The target is an HTH luxR-type domain-containing protein from Actinomycetota.

Target sequence: MTATEGRVAELAASGMINRDIAAALFVSPKTVEVHLSRIYRKLGIRSRAELYQAMQSRKSELDMSRQTPDVSGRRRL

Starting antibody Fv, with its heavy chain (HC) and light chain (LC) each numbered sequentially: VH: EVQLQQSGPELVKPGASVKMSCKASGYDFTLYAINWVKQSHGKSLEWIGRIYPQFGIVFYNQKFKGKATLTVDKSSRTAHMELRSLTSADSALYFCVRGERNSGDYFDYWGQGTTVTVSS VL: DILLTQSPAILSVSPGERVSFSCRASQSIGKELHWYQQRTNGSPRLVIKYASTLESGIPSRFSGSGSGTDFTLSINSVESEDIADYYCQQSRSDPPTFGGGTKLEIK

In silico complex, binder last:
């Protein structure tokens, strides 16, 4: 899984809807859909509901423990 | 059982600020957006914004940018809304609301509401 | 913003009668319309999602229909516990918006 795919998967698993993910990452909603489809195939899952369980088992492998990239670039918490 | 417990009523003067709280229980706080909704005296409902607790990412209704600030404290499972520069137009009932996990399309659990009264 | 217009403002009916609530959107929203009930001094409660899907725990006398711009919530035999304000809400685009509400009264 690429770093970009890892970021999309993390935001999606946190309950973030596709258009909000797109806004946070400065990409189109279609780009987010494409990434999610690729993520589902790579993780062997069929749906978003399965995603956060799959992310828990891969969390340490994806270097996602590094600080979250400044996803908005404009605003933090 | 899912609950959103809101802080008590606020009586404040024009020009002041108020910060209200919404404590979540009965579910994983980090997996759902918390939305805020204003109900005015005429009973009209307006969406203020939503916050995603995991990373504190916020989306506002343009009408409420500069008026409302949404934050969360993950450790206490509490969402906050601050309203600034209060006027009589801000007197209303304010709800915190959980959005549906996958889509966010509808609001399945509502807090009991916090009444804000701005008196001159 | 998508405007939702609810009519009438007040519905007054006798117990056991059928009642219908109207919600009209200013542009097509597909089936992305949801209905809430709010009793006096209470919080809104989800009744219908996606125009016609009944929320778990809601009595079967409630039903919803419509797509595009015209939507209807119906109660086929009104009971006293149904006295409330009813709101529609769209999720097609941000910001989510609500109708102005319809008050149900029992004669």
């Amino acid at each position: 899984m690429t770093a970009t795919e890892g970021r999309v998967a993390e935001l999606a698993a946190s309950g973030m809807i596709n258009r909000d993910i797109a806004a946070a990452l400065f990409v189109s909603p279609k780009t987010v859909e494409v990434h999610l489809s690729r993520i589902y195939r790579k993780l062997g899952i069929r749906s978003r509901a399965e995603l956060y369980q799959a992310m828990q088992s891969r969390k340490s492998e994806l270097d996602m423990s590094r600080q979250t990239p400044d996803v908005s670039g404009r605003r933090r918490l | 059982e899912v609950q959103l417990q809101q802080s008590g009523p606020e009586l404040v003067k024009p020009g002041a600020s108020v910060k209200m709280s919404c404590k979540a229980s009965g579910y994983d706080f980090t997996l759902y957006a918390i939305n805020w909704v204003k109900q005015s005296h005429g009973k009209s409902l307006e969406w203020i914004g939503r916050i995603y607790p995991q990373f504190g990412i916020v989306f506002y209704n343009q009408k409420f940018k500069g008026k409302a600030t949404l934050t969360v404290d993950k450790s206490s499972r509490t969402a906050h809304m601050e309203l600034r520069s209060l006027t009589s137009a801000d007197s209303a009932l304010y709800f915190c609301v959980r959005g549906e996990r996958n889509s966010g399309d509808y609001f399945d659990y509502w807090g009991q509401g916090t009444t804000v009264t701005v008196s001159s | 913003d998508i405007l939702l217009t609810q009519s009438p403002a007040i519905l007054s009916v006798s117990p056991g009668e059928r009642v219908s609530f109207s919600c009209r959107a200013s542009q097509s929203i597909g089936k992305e319309l949801h209905w809430y009930q709010q009793r006096t001094n209470g919080s809104p409660r989800l009744v219908i999602k996606y125009a016609s899907t009944l929320e778990s725990g809601i009595p079967s006398r409630f039903s919803g229909s419509g797509s595009g711009t015209d939507f209807t919530l119906s109660i086929n035999s009104v009971e006293s516990e149904d006295i409330a304000d009813y709101y529609c809400q769209q999720s097609r685009s941000d910001p989510p918006t609500f109708g102005g509400g319809t008050k149900l009264e029992i004669k």

Every structure and every effect on binding described here comes from computation, not experiment.

## Candidate 1: HC R50V/I57T

The HC R50V/I57T variant looks, in the model, like a far worse binder than the starting design, our first running best. Both positions sit in CDR-H2, where R50 forms a salt bridge with target D20, despite lying near the positive target R19, and I57 rests against target M16. Valine cannot pair with an acid, and threonine offers methionine less hydrophobic surface. Either loss could matter, but the variant has no reliable pose to inspect.

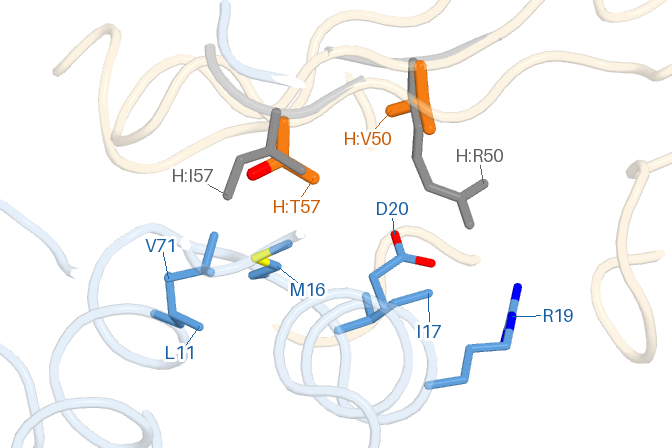
HC R50V/I57T on the earlier pose near target M16, R19 and D20, with old side chains gray, new ones orange and target residues blue. These views use one predicted model apiece and draw its polar contacts as dashes; the text follows the consensus of the predictions, so the two can differ.

## Candidate 2: HC R101D and LC D94Q

Once HC R101D and LC D94Q are in the sequence, predicted affinity is lower. In the running best, R101 of CDR-H3 lies against target Y52, and D94 of CDR-L3 makes a salt bridge with target R19 while sitting near the like-charged target D20. One substitution reverses a charge and the other removes one. The model cannot place this variant with confidence, so the cause stays open.

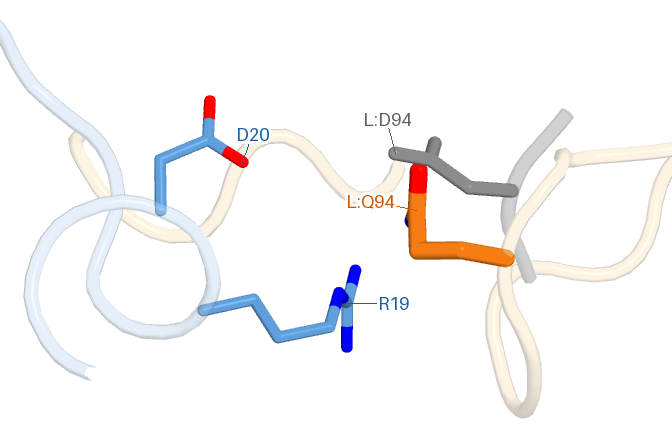
LC D94Q beside target R19 and D20.

## Candidate 3: HC F59E/R101K

With HC F59E/R101K, the binder likely ranks far below the running best. Lysine keeps the charge of R101, so the bigger chemical change is in CDR-H2, where F59 covers target M16, D20 and A23. Glutamate would put an acid against two nonpolar side chains and another acid. That makes it the natural suspect, though no dependable pose emerges to confirm it.

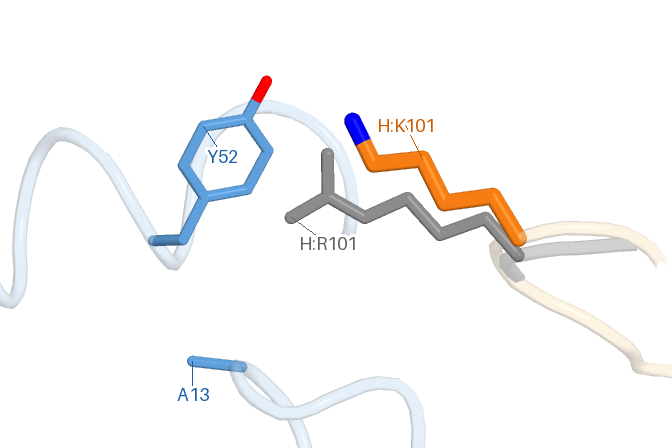
HC R101K on the earlier pose, with target A13 and Y52.

## Candidate 4: HC D28I/L31V

If HC D28I/L31V is engineered into this binder, the target is predicted to find it a tighter partner. In CDR-H1, D28 has no lasting contact, and L31 only grazes target A13, S14 and G15. Afterwards, both I28 and V31 pack against target Y52. Branched hydrophobic side chains suit an aromatic ring, and this new patch plausibly explains the gain, though the credit cannot be split. This becomes the running best.

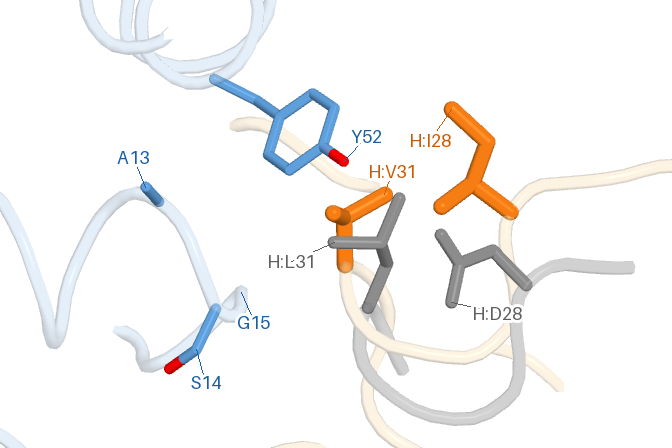
HC D28I/L31V with target A13, S14, G15 and Y52.

## Candidate 5: HC R50S/F59G

The binder bearing HC R50S/F59G is expected to engage the target far less tightly than the running best does. R50 now leans on target I17 as well as pairing with target D20, and F59 still covers target M16, D20 and A23. Serine is short and uncharged, and glycine has no side chain. No trustworthy pose results, probably because so much of the grip around D20 is gone.

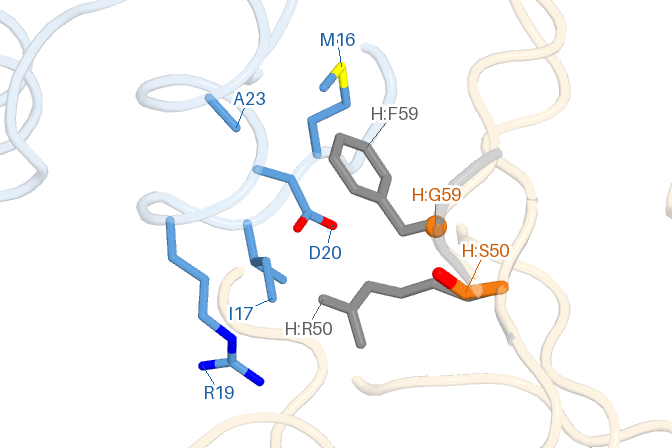
HC R50S/F59G on the earlier pose, near target M16, I17, R19, D20 and A23.

## Candidate 6: HC Y52F and LC D94G

The variant with HC Y52F and LC D94G looks like a far worse binder than the running best in the prediction. HC Y52, in CDR-H2, nestles against target G15, M16 and D20, and hydrogen bonds to D20 and the backbone of target I17. Phenylalanine lacks its hydroxyl, while glycine gives up the salt bridge to target R19.

The binder shifts to a different pose: F52 meets target M1, T2, A3 and G6, and G94 bonds backbone to backbone with target R41 and K42. Losing both polar anchors at once may be what dislodges it.

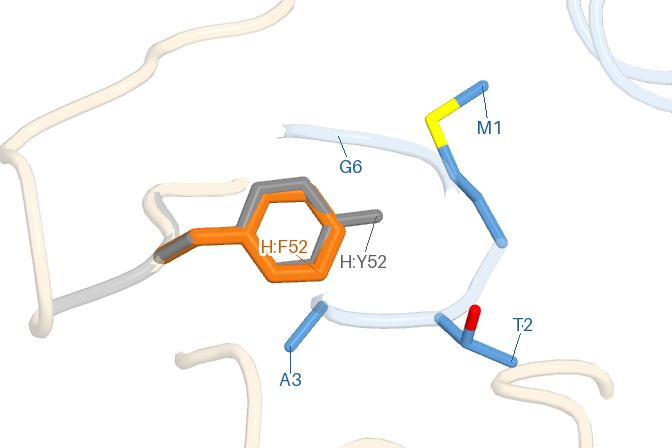
HC Y52F by target M1, T2, A3 and G6, with the old binder laid onto the new pose.

## Candidate 7: HC R101L/G104D

Once HC R101L/G104D is in place, computed affinity drops. In CDR-H3, R101 by now only brushes target R48 and A49, whereas leucine packs against A49. Position 104 skims target I17 as either glycine or aspartate. Nearby, however, HC N102 loses its hydrogen bonds to target R48 and A49. The pair may reshape the loop at a cost the new packing does not repay.

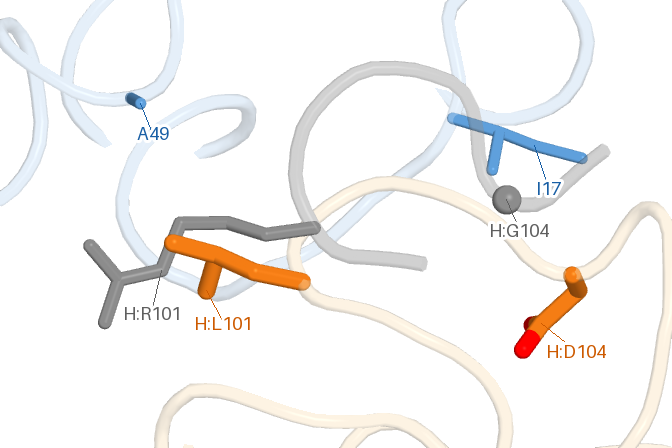
HC R101L/G104D with target I17 and A49.

## Candidate 8: HC F55Y/F59L

With HC F55Y/F59L, the binder likely falls far below the running best. F55, in CDR-H2, lies across target E10, L11 and S14, and tyrosine adds a hydroxyl that needs room and a partner. Leucine replaces the broad ring over target M16, D20 and A23 with a smaller, branched group. Both changes seem mild, which suggests that shape matters here, but the pose is too uncertain to tell which one hurts.

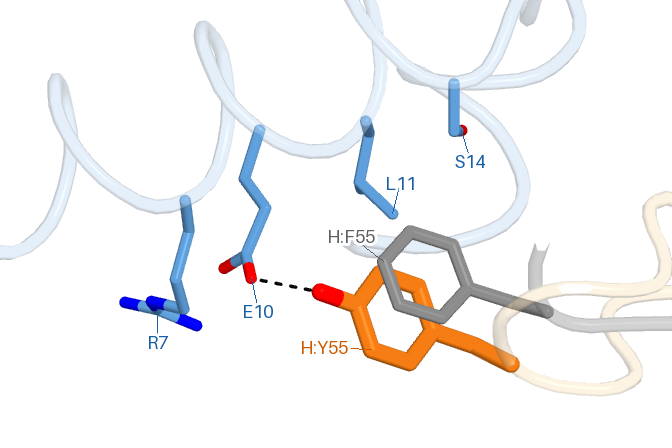
HC F55Y near target R7, E10, L11 and S14.

## Candidate 9: HC F55I/D105N

If HC F55I/D105N is introduced, the target is expected to find the binder a looser partner. Isoleucine keeps the contact with target S14 and picks up M16, but leaves E10 and L11. In CDR-H3, D105 has no stable contact, and N105 just reaches target R19. HC F59 also slips off target A23, and HC N102 loses its bond to the target A49 backbone. A shorter reach at position 55 may be responsible, though the lost charge could contribute.

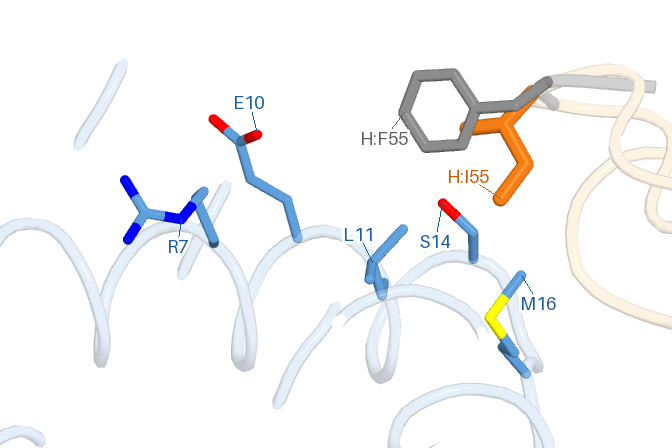
HC F55I with target R7, E10, L11, S14 and M16.

## Candidate 10: HC A33G and LC D94T

The binder bearing HC A33G and LC D94T is predicted to engage the target more tightly than the running best does. In CDR-H1, A33 makes no regular contact, and G33 lightly touches target G15. T94 trades the salt bridge with target R19 for a hydrogen bond, and puts no negative charge beside target D20. HC R50 also no longer crowds R19.

Less repulsion between like charges may explain the gain, perhaps helped by the room glycine leaves. Both substitutions join the running best.

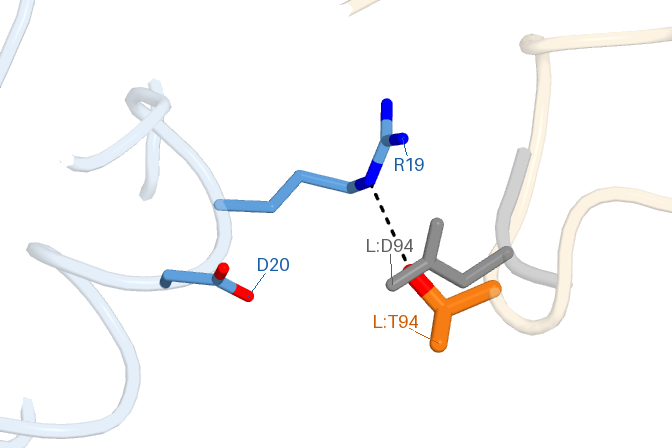
LC D94T beside target R19 and D20.

## Candidate 11: HC I28T/Y52W

The HC I28T/Y52W variant is modelled as a far worse binder than the running best. T28 loses the packing that I28 has on target Y52. HC W52 keeps the tyrosine's packing and a hydrogen bond to target D20, but presses on target I17 instead of bonding to its backbone.

Elsewhere, HC N102 loses its packing on target R48 and its bond to A49. Target R19 gains a salt bridge with HC D105, but parts from LC T94 and sits near HC R50 again. The bulkier ring may be nudging the whole interface, on top of the loss at position 28.

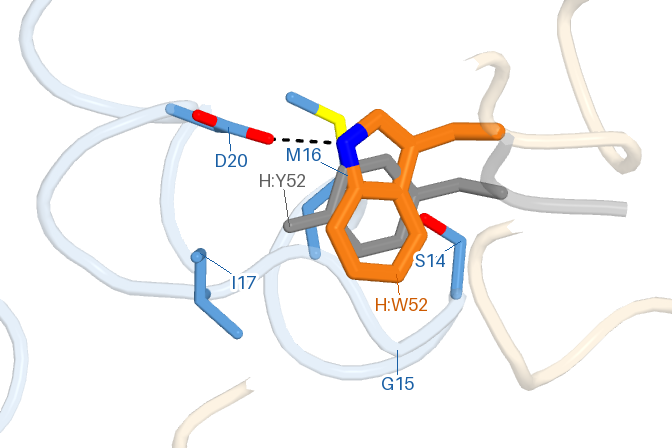
HC Y52W with target S14, G15, M16, I17 and D20.

## Candidate 12: HC Y32N/F55L

Once HC Y32N/F55L is in the sequence, predicted affinity is much lower. Y32 of CDR-H1 lightly touches target S14 and G15, while asparagine holds no contact. Leucine at 55 keeps target S14 but, like isoleucine, misses L11. Hydrogen bonds from HC N102 to target R48 and A49, and from LC T94 to target R19, vanish too. The two rings may help seat the binder as a whole.

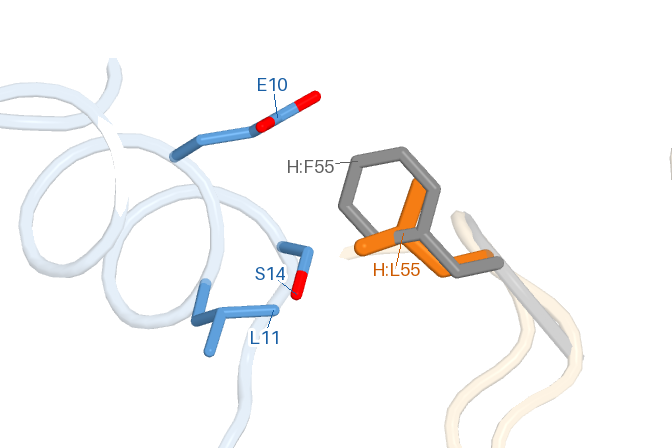
HC F55L with target E10, L11 and S14.

## Candidate 13: HC D105E

With HC D105E, the binder likely ranks above the running best. Glutamate keeps the charge and adds one methylene to this CDR-H3 side chain. Neither residue holds a steady contact with the target, so the contacts do not explain the gain. E105 is carried into the running best.

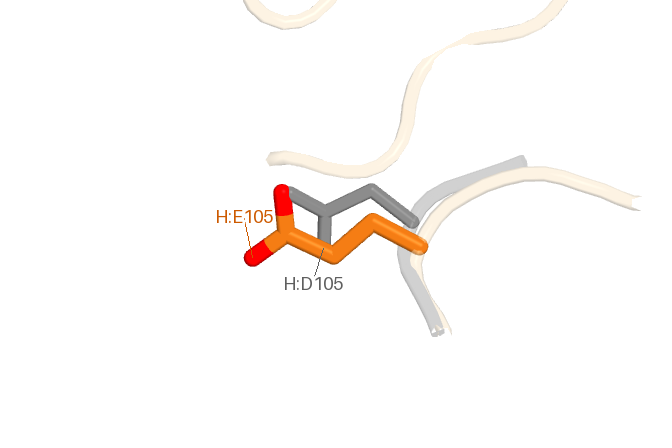
HC D105E, with no target residue close enough to draw.

## Candidate 14: LC S91A

If LC S91A is engineered in, the target is expected to find the binder much the same partner. This CDR-L3 residue hydrogen bonds to target R19 through its backbone, which alanine does equally well, so the hydroxyl seems dispensable. HC E105 gains packing on target I17, while HC N102 loses a backbone bond to target R48. The running best keeps its serine.

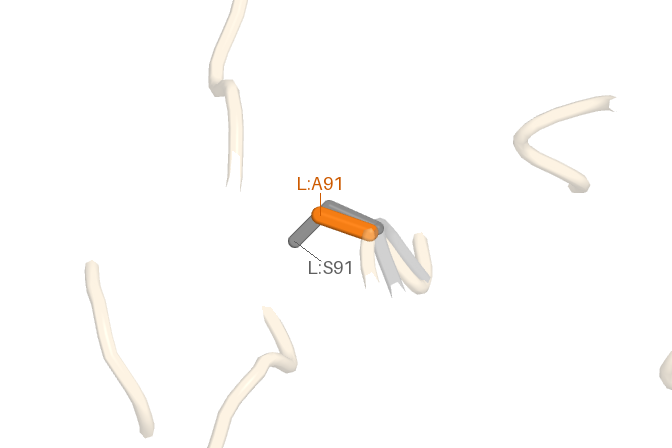
LC S91A, with no target residue within drawing range.

## Candidate 15: HC I28P/Y52I

The binder bearing HC I28P/Y52I is computed to engage the target far less tightly than the running best does. Proline replaces the side chain resting on target Y52 and constrains the CDR-H1 backbone. Isoleucine at HC 52 has neither a ring to lay on target G15 and M16 nor a hydroxyl for I17 and D20. Either could do the damage, and the model finds no convincing pose.

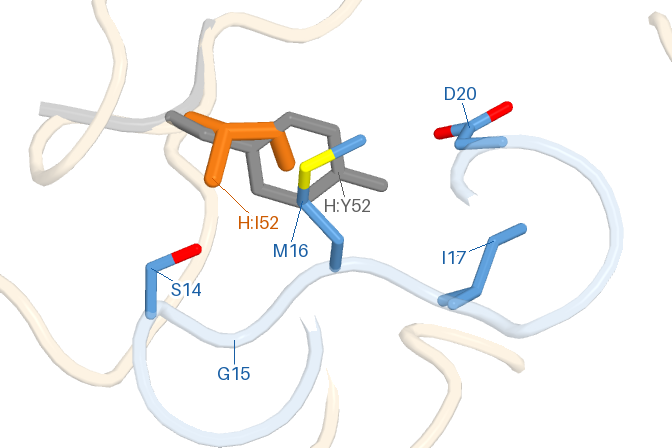
HC Y52I on the earlier pose, with target S14, G15, M16, I17 and D20.

## What this target wants

The overall best is candidate 13, which carries HC D28I/L31V/A33G/D105E and LC D94T. Its interface is confidently modelled, and it is predicted to bind far better than the starting design.

Final sequence: VH: EVQLQQSGPELVKPGASVKMSCKASGYIFTVYGINWVKQSHGKSLEWIGRIYPQFGIVFYNQKFKGKATLTVDKSSRTAHMELRSLTSADSALYFCVRGERNSGEYFDYWGQGTTVTVSS VL: DILLTQSPAILSVSPGERVSFSCRASQSIGKELHWYQQRTNGSPRLVIKYASTLESGIPSRFSGSGSGTDFTLSINSVESEDIADYYCQQSRSTPPTFGGGTKLEIK

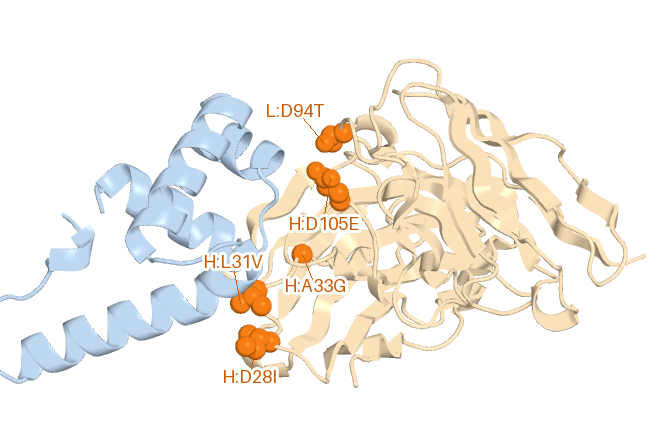
The final complex, with the target pale blue, the binder pale orange and side chains that differ from the start as orange spheres.

The predictions favor an intact CDR-H2. HC R50 supplies a positive charge for target D20, and HC Y52 supplies a ring and a hydroxyl for the stretch from target G15 to D20. HC F55 reaches target L11, HC I57 covers target M16, and HC F59 spans target M16, D20 and A23. Every candidate that alters one of these fares worse, though always with a second substitution alongside.

Around that core, the predictions favor branched hydrophobic residues at HC 28 and 31 against target Y52, and glutamate over aspartate at HC 105. Target R19 appears content with neutral hydrogen bonds from LC T94, which arrives together with HC G33, and from the backbones of LC S91 and R92.

They argue against shrinking or swapping the CDR-H2 rings, placing an acid close to target D20, and disturbing the hydrogen bonds between HC N102 and target R48 and A49.